Q: Which surface of holo-[acyl-carrier-protein] synthase from Pseudomonadota does this 83-residue minibinder cover?

The target is MIIGIGTDICEINRIQPGAGFANKILSEAELEILQSKKNKQAYLAKRFAVKEAVSKAFGCGIGAKIAFKDITVLNDEFGAPFITISDNAKAKLPEFSNIHVSISDEKNYAIAYVVVERI

The starting binder is GLSYRERLELYADEYIEIAREKGGEELAEELRERFNYLIDMFFGDDDEELYSEEELEDILPQGYYIAERWFYDFMAANGYDVQ

The predicted pose of the binder on its target:
């Protein structure tokens, strides 16, 4: 059963690739990956869009129930994105089984689609 | 002059007033609560000690952008068209 869907679109050139912004939105695992990225701005924009989309899929937006750093977006061995949620946020969110994410971008924009389901 | 926190607060206040005019005090206070979280996240008690002036100058425009994005998303989710 789909319990929520979220989408977000981000203008890539509005994202500052400096450490200040990255430290505000990225989890520690993501910050480590950021260090090796050639296009840090696009990486940040995609993670920002995904995290906004996740919060919309849960129906609350980023805030007290789920913060940016509660959401980690990684890639599996095939390059597909996947999402993990911190235990602190899980305790505050509706029960869920799976979160699915798709990311698309071009020169100027990144978009994320997120589907939350409970089986 | 205004601190980085105060600059973001003033920027957010303009959106909160629009929300109040469109949807009343309860809507405005819900948006204020969201913006208080954003402001605290970007310019919390320790941040001016942790970040250089250059980094704070980079962070502030991001706060403006996120506030703008959150406002439009928030109003649309509550049934208001504020183009």
């Amino acid at each position: 059963m789909i319990i929520g869907i979220g989408t977000d679109i981000c203008e890539i050139n509005r994202i500052q690739p400096g450490a200040g912004f990255a430290n505000k939105i990225l989890s520690e695992a993501e910050l480590e990956i950021l260090q090796s990225k050639k296009n840090k701005q696009a990486y940040l924009a995609k993670r920002f869009a995904v995290k906004e989309a996740v919060s919309k899929a849960f129906g609350c937006g980023i805030g007290a129930k789920i913060a940016f750093k509660d959401i980690t977006v990684l890639n599996d061995e095939f390059g597909a994105p996947f999402i993990t949620i911190s235990d602190n946020a899980k305790a505050k969110l509706p029960e869920f089984s799976n979160i699915h994410v798709s990311i698309s971008d071009e020169k100027n924009y990144a978009i994320a689609y997120v589907v939350v389901e409970r089986i | 002059g205004l601190s980085y926190r105060e600059r973001l607060e003033l920027y957010a206040d303009e959106y909160i007033e629009i929300a109040r005019e469109k949807g009343g005090e309860e809507l405005a206070e819900e948006l204020r609560e969201r913006f208080n979280y954003l402001i605290d996240m970007f310019f919390g008690d320790d941040d001016e000690e942790l970040y250089s002036e250059e980094e704070l100058e980079d962070i502030l425009p991001q706060g403006y952008y996120i506030a703008e994005r959150w406002f439009y998303d928030f109003m649309a989710a509550n049934g208001y068209d504020v183009q």

A: It covers a strand around the target's D8, helical faces bearing R14, F21, K24, F48, E52 and K56, and a glycine-rich loop beginning at C60. The binder meets these with its second and third helices and the loop between them. All structures and binding effects here are predictions and may be mistaken. Each step mutates the parent, meaning the best binder so far.

Q: What does Y65K/R69Y/D73F do?

A: Y65 lies against target R14 and I15 and hydrogen-bonds to E11's backbone, while R69 and D73 form salt bridges with target D8 and K56. Predicted binding is greatly reduced. No reliable bound arrangement emerges, so the loss cannot be traced to any one of these third-helix mutations.

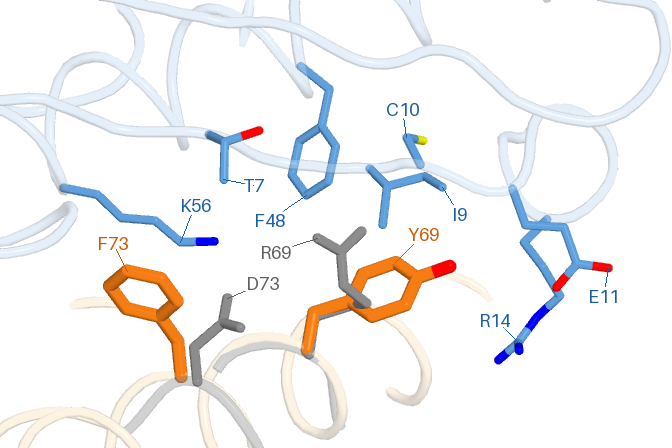
R69Y and D73F, overlaid on the parent's pose near target I9, F48 and K56, with old side chains gray, new ones orange and target residues blue. Only one of the repeated predictions is pictured each time, with dashes for its possible hydrogen bonds; the text follows the consensus of the predictions, so the two can differ.

Q: And I59S/R69K/W70N?

A: I59 touches target G20, and R69 pairs with D8. W70 hydrogen-bonds to target E52 and rests on I62 and F68. Predicted binding is reduced. Lysine keeps the salt bridge, but serine and asparagine only graze the target, so lost nonpolar surface is a likely cause.

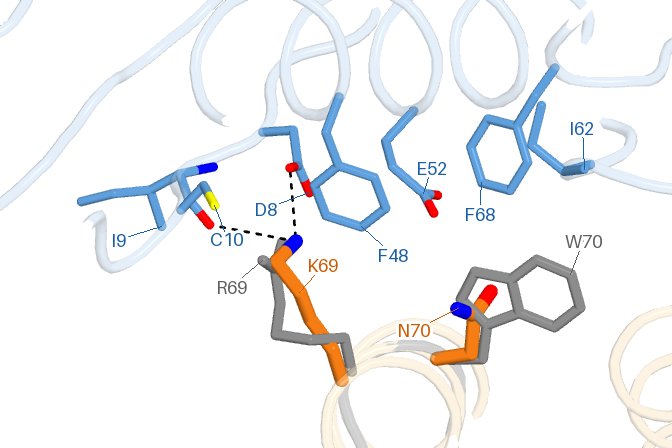
R69K and W70N near target D8, E52, I62 and F68.

Q: What about D47E/I59P/Y65E?

A: D47, in the binder's loop, pairs with target K24; I59 meets G20, and Y65 covers R14 and I15. This reduces predicted binding. The K24 pairing disappears, and binder E65 forms a salt bridge with target R14 as binder E68 loses its own. Proline may also strain the helix.

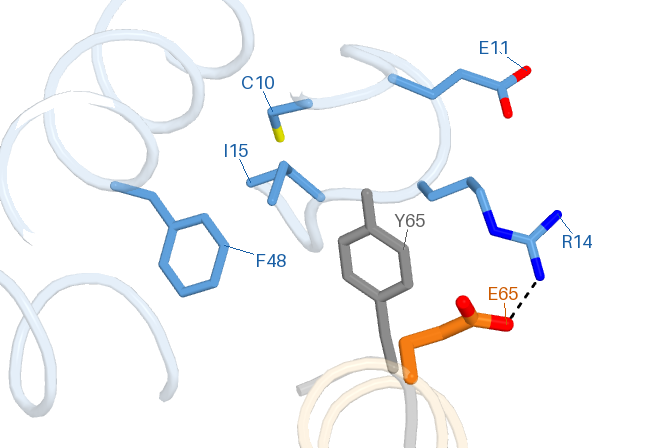
Y65E near target E11, R14 and I15.

Q: What happens with I59L?

A: I59, in the third helix, touches only target G20. Predicted binding is improved, and this becomes the parent. Leucine reaches target F21 and K24 as well. It branches farther from the backbone than isoleucine, which probably suits both this patch and the helix.

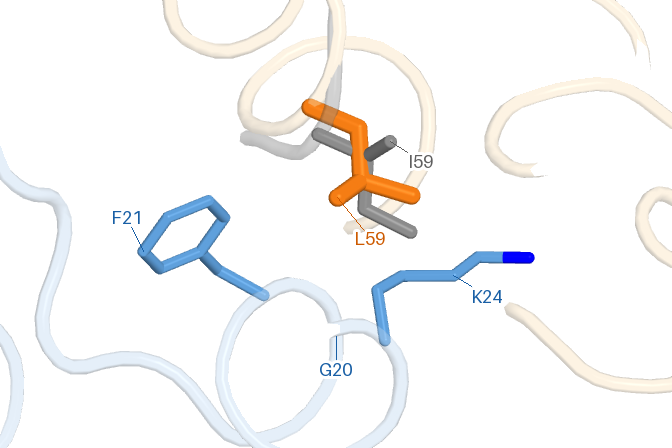
I59L near target G20, F21 and K24.

Q: How does R34H/F42M/E68L fare?

A: From the second helix, R34 hydrogen-bonds to target C60's backbone and touches G61, while F42 contacts F21 and K24. E68 pairs with target R14. Predicted binding is sharply reduced. The binder has no dependable placement, leaving the three effects unresolved.

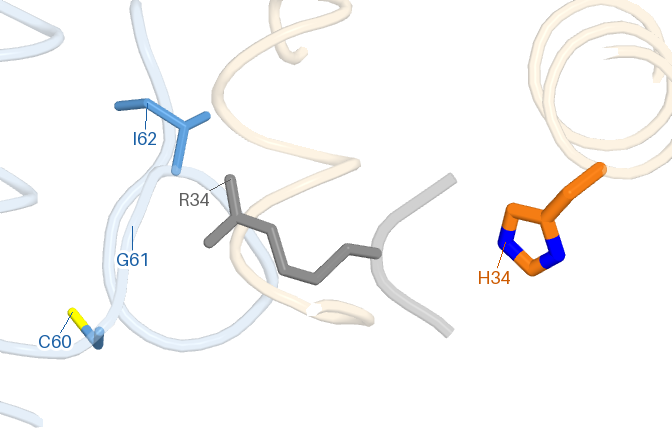
R34H, overlaid on the parent's pose near target C60, G61 and I62.

Q: And Y51H?

A: Y51 reaches from the binder's loop to target G20 and K24. Predicted binding is essentially unchanged, so the parent stays. Histidine only brushes K24, suggesting that the tyrosine's packing contributes little.

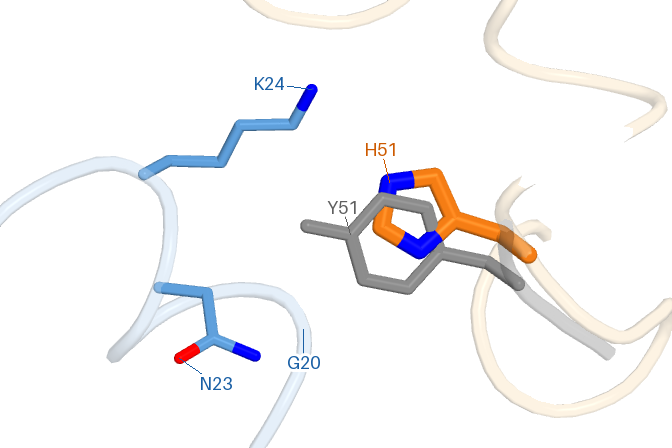
Y51H near target G20, N23 and K24.

Q: What does Y65L/W70D do?

A: Y65 covers target R14 and I15, and W70 spans E52, I62 and F68. The pair leaves predicted binding reduced. Leucine retains only R14, while aspartate gives up the packing and brings negative charge near target E52. Either change could be costly.

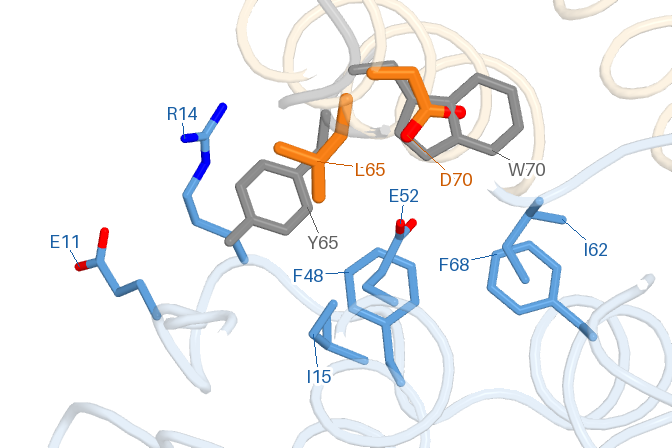
Y65L and W70D near target R14, I15, E52 and I62.

Q: What about Y37V/W70F?

A: Y37, in the second helix, rests on target G63; W70 both packs against and hydrogen-bonds to E52. Predicted binding is greatly reduced. Valine still touches G63, but phenylalanine makes no lasting contact. Tryptophan's larger ring and NH donor may both matter, though valine could share the blame.

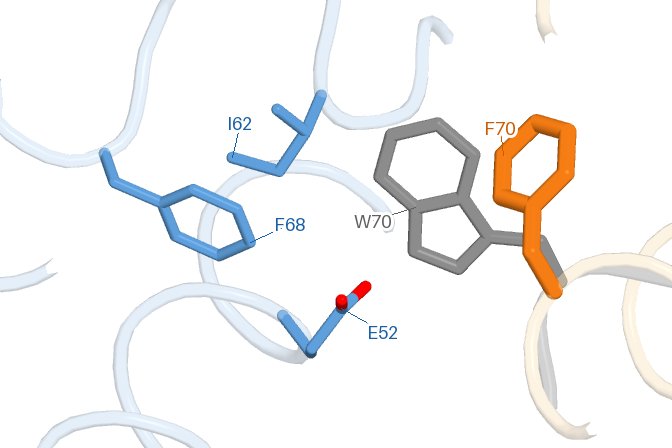
W70F near target E52, I62 and F68.

Q: How does Y51D/R69S/D73S turn out?

A: Y51 touches target G20 and K24. R69 pairs with target D8 but sits near the positive K56, while D73 pairs with K56 but sits near the negative D8. Predicted binding is about unchanged. Binder D51 gains a salt bridge to target K24, S73 hydrogen-bonds to K56, and S69 hardly reaches D8. Removing attractions and repulsions together may roughly balance out.

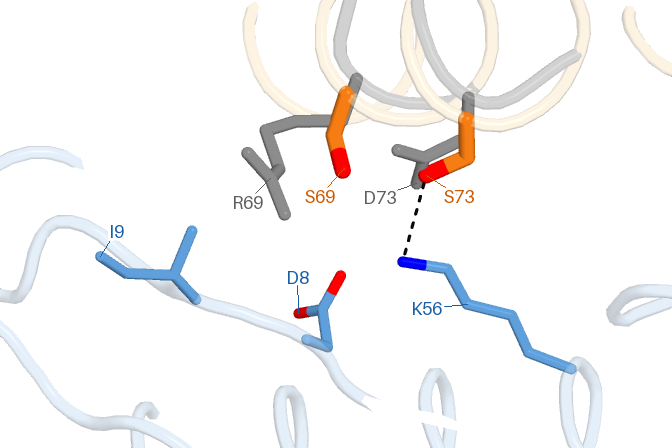
R69S and D73S near target D8, I9 and K56.

Q: And R34F/Y37L/Y51S?

A: R34 holds target C60's backbone, Y37 rests on G63, and Y51 lies on G20 and K24. Here predicted binding is reduced. Leucine keeps G63, serine loses contact, and phenylalanine merely skims C60. Since earlier replacements of Y51 are tolerated, the missing arginine hydrogen bond is a reasonable suspect.

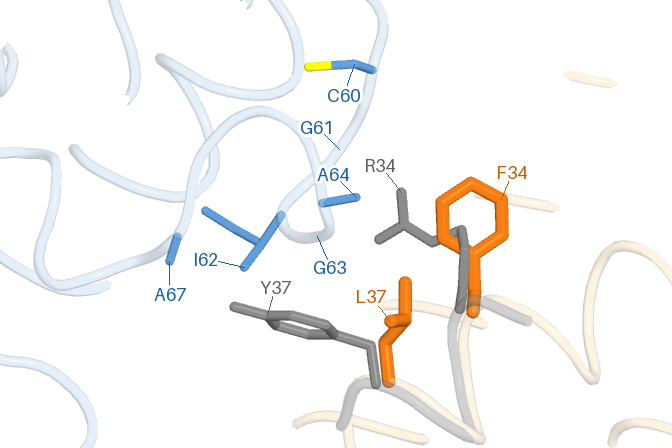
R34F and Y37L near target C60, G61 and G63.

Q: What happens with R69E?

A: R69 pairs with target D8 and hydrogen-bonds to I9's backbone, close to K56. The charge reversal leaves predicted binding practically unchanged. Glutamate packs against target F48 and E52, despite the like charges of D8 and E52. The contacts do not fully explain this, but the salt bridge appears dispensable.

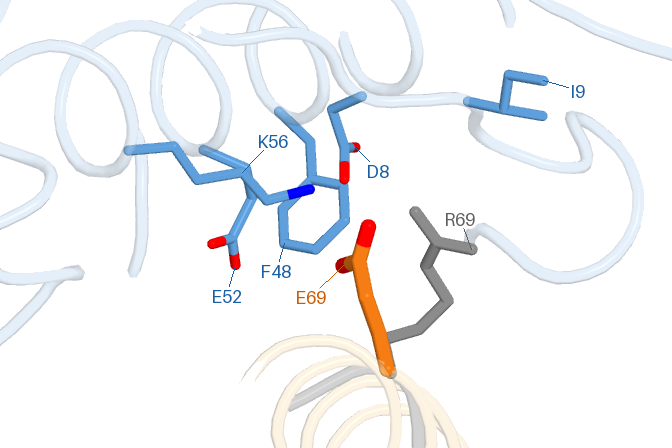
R69E near target D8, F48, E52 and K56.

Q: What about P61E/Y65W?

A: P61, in the third helix, has no lasting target contact; Y65 touches target E11, R14 and I15. Predicted binding is improved, and both mutations carry forward. Tryptophan loses the E11 hydrogen bond but spreads across target C10, R14, I15 and F48, while glutamate just grazes Q16. Broader packing probably helps, and removing proline may steady the helix.

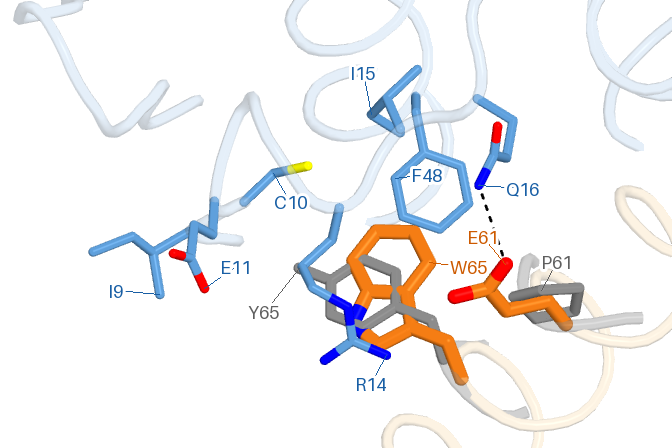
P61E and Y65W near target C10, R14, I15, Q16 and F48.

Q: How does L59Y/E61Y/W70F fare?

A: L59 contacts target G20, F21 and K24, E61 grazes Q16, and W70 spans E52, I62 and F68. Predicted binding is heavily reduced. Binder Y59 misses target F21, Y61 finds no steady partner, and F70 only brushes I62. W70F again accompanies a large loss, although again with other mutations.

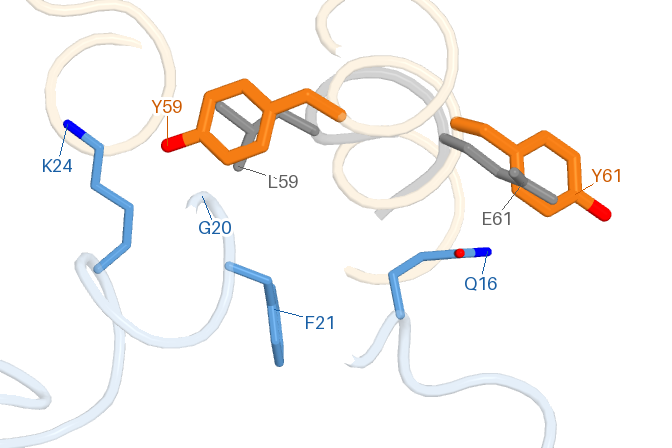
L59Y and E61Y near target Q16, G20, F21 and K24.

Q: And R7Q/Y37F/F42M?

A: R7, in the first helix, makes no lasting target contact. Y37 rests on target G63 and A64, and F42 on F21 and K24. The combination improves predicted binding and becomes the parent. Binder F37 now meets target I62, G63 and A67. M42 keeps F21 and hydrogen-bonds to K24 through its backbone, while Q7 stays off the interface. Dropping the hydroxyl may suit this nonpolar patch, but no mutation is isolated.

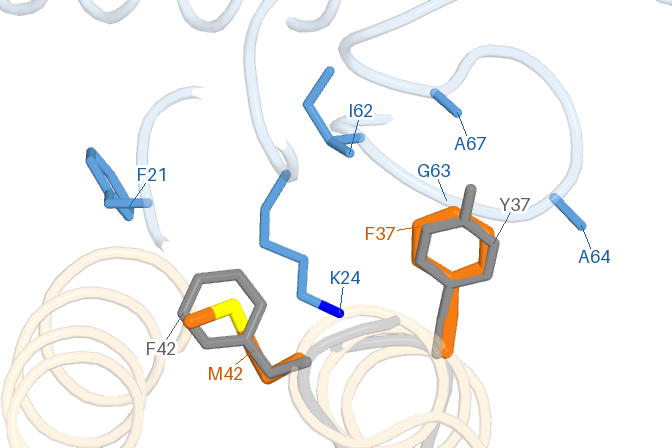
Y37F and F42M near target F21, K24, I62, G63 and A67.

Q: What does D73R do?

A: D73 forms a salt bridge with target K56, near the like-charged D8. Predicted binding is reduced. Arginine gains salt bridges to target D8 and E52 but puts positive charge beside K56. That repulsion, or the added bulk, may outweigh the gains.

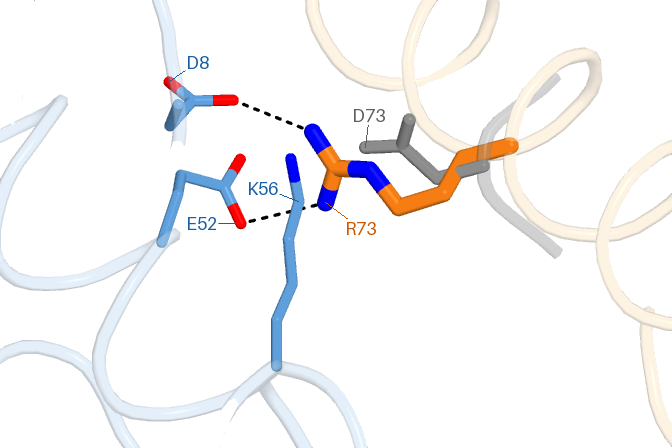
D73R near target D8, E52 and K56.

Q: What about R34H alone?

A: R34 reaches target C60's backbone and lies against G61. Predicted binding is greatly reduced, with no credible bound position. Histidine probably cannot match arginine's reach as a hydrogen-bond donor. This mutation could account for the earlier R34H/F42M/E68L result, though the milder loss in the variant containing R34F remains unexplained.

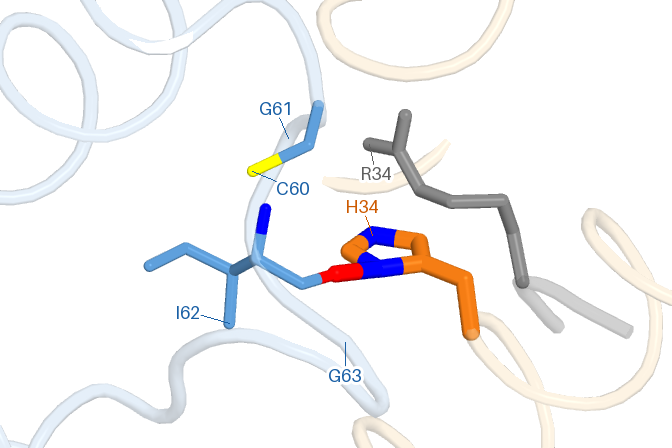
R34H near target C60, G61, I62 and G63.

Q: How does D58E/L59M/I66N turn out?

A: D58 touches target Q16, L59 covers G20, F21 and K24, and I66 rests on F21 and F48. Predicted binding is strongly reduced. Glutamate keeps Q16, but methionine retains only G20 and asparagine only F48. Both lose target F21, and a polar amide probably suits this aromatic patch poorly.

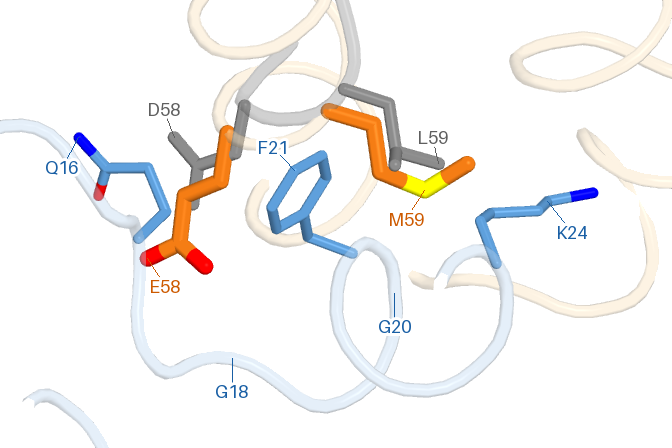
D58E and L59M near target Q16, G20, F21 and K24.

Q: And R69Y alone?

A: In this parent, R69 pairs with target D8, hydrogen-bonds to I9's backbone and touches F48. Predicted binding is reduced by a wide margin. Tyrosine hydrogen-bonds to D8 and packs against D8, F48 and E52, while binder W65 loses target C10. Because serine and glutamate are tolerated in an earlier parent, crowding by the rigid ring is likelier than lost charge.

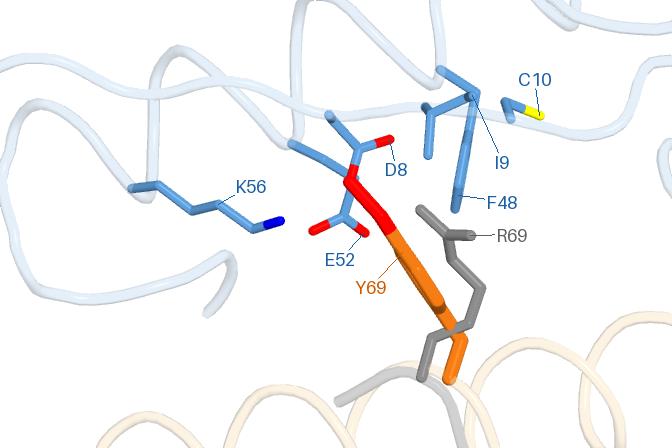
R69Y near target D8, C10, F48 and E52.

Q: What happens with Q62E/R69Q?

A: Q62 hydrogen-bonds to the backbone of target R14 and Q16 and packs against I15, Q16 and F21; R69 contacts D8, I9 and F48. Predicted binding is greatly reduced, and no trustworthy complex emerges. Position 69 accepts other polar residues, so suspicion falls on Q62E, which removes an amide donor and places charge against nonpolar groups. That remains an inference.

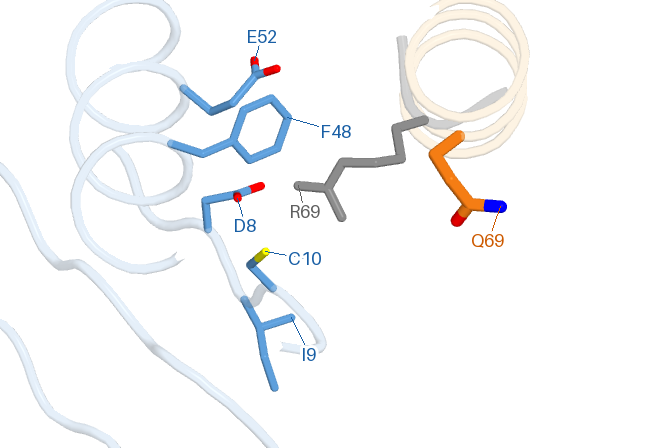
R69Q, overlaid on the parent's pose near target D8, I9 and F48.

Q: Which design is best overall?

A: It is the one carrying R7Q/Y37F/F42M/I59L/P61E/Y65W. Its predicted binding is greatly improved over the start, and its interface is modelled with confidence.

Its sequence is GLSYREQLELYADEYIEIAREKGGEELAEELRERFNFLIDMMFGDDDEELYSEEELEDLLEQGYWIAERWFYDFMAANGYDVQ

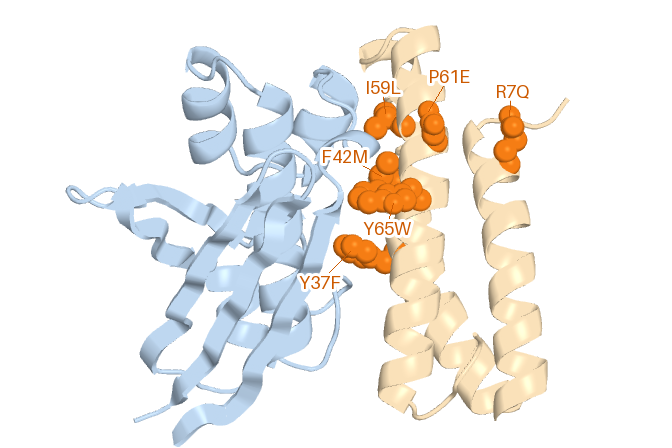
The whole final complex, with the target pale blue, the binder pale orange and side chains differing from the start as orange spheres.

Q: What does this target want from a binder?

A: The predictions favor nonpolar coverage of target F21, F48 and I62, edged by hydrogen bonds to the target's backbone. On the binder, single mutations support leucine at 59 and arginine at 34. Combined mutations point less firmly to tryptophan at 65 and 70, isoleucine at 66, glutamine at 62, and phenylalanine at 37 with methionine at 42.

Binder position 51 is permissive, 69 accepts several flexible or small polar residues, and 73 suits aspartate or possibly serine beside target K56. The predictions argue against histidine at 34, tyrosine at 69, arginine at 73, and probably any shrinking of W70. Extra salt bridges alone are no assurance of better predicted binding.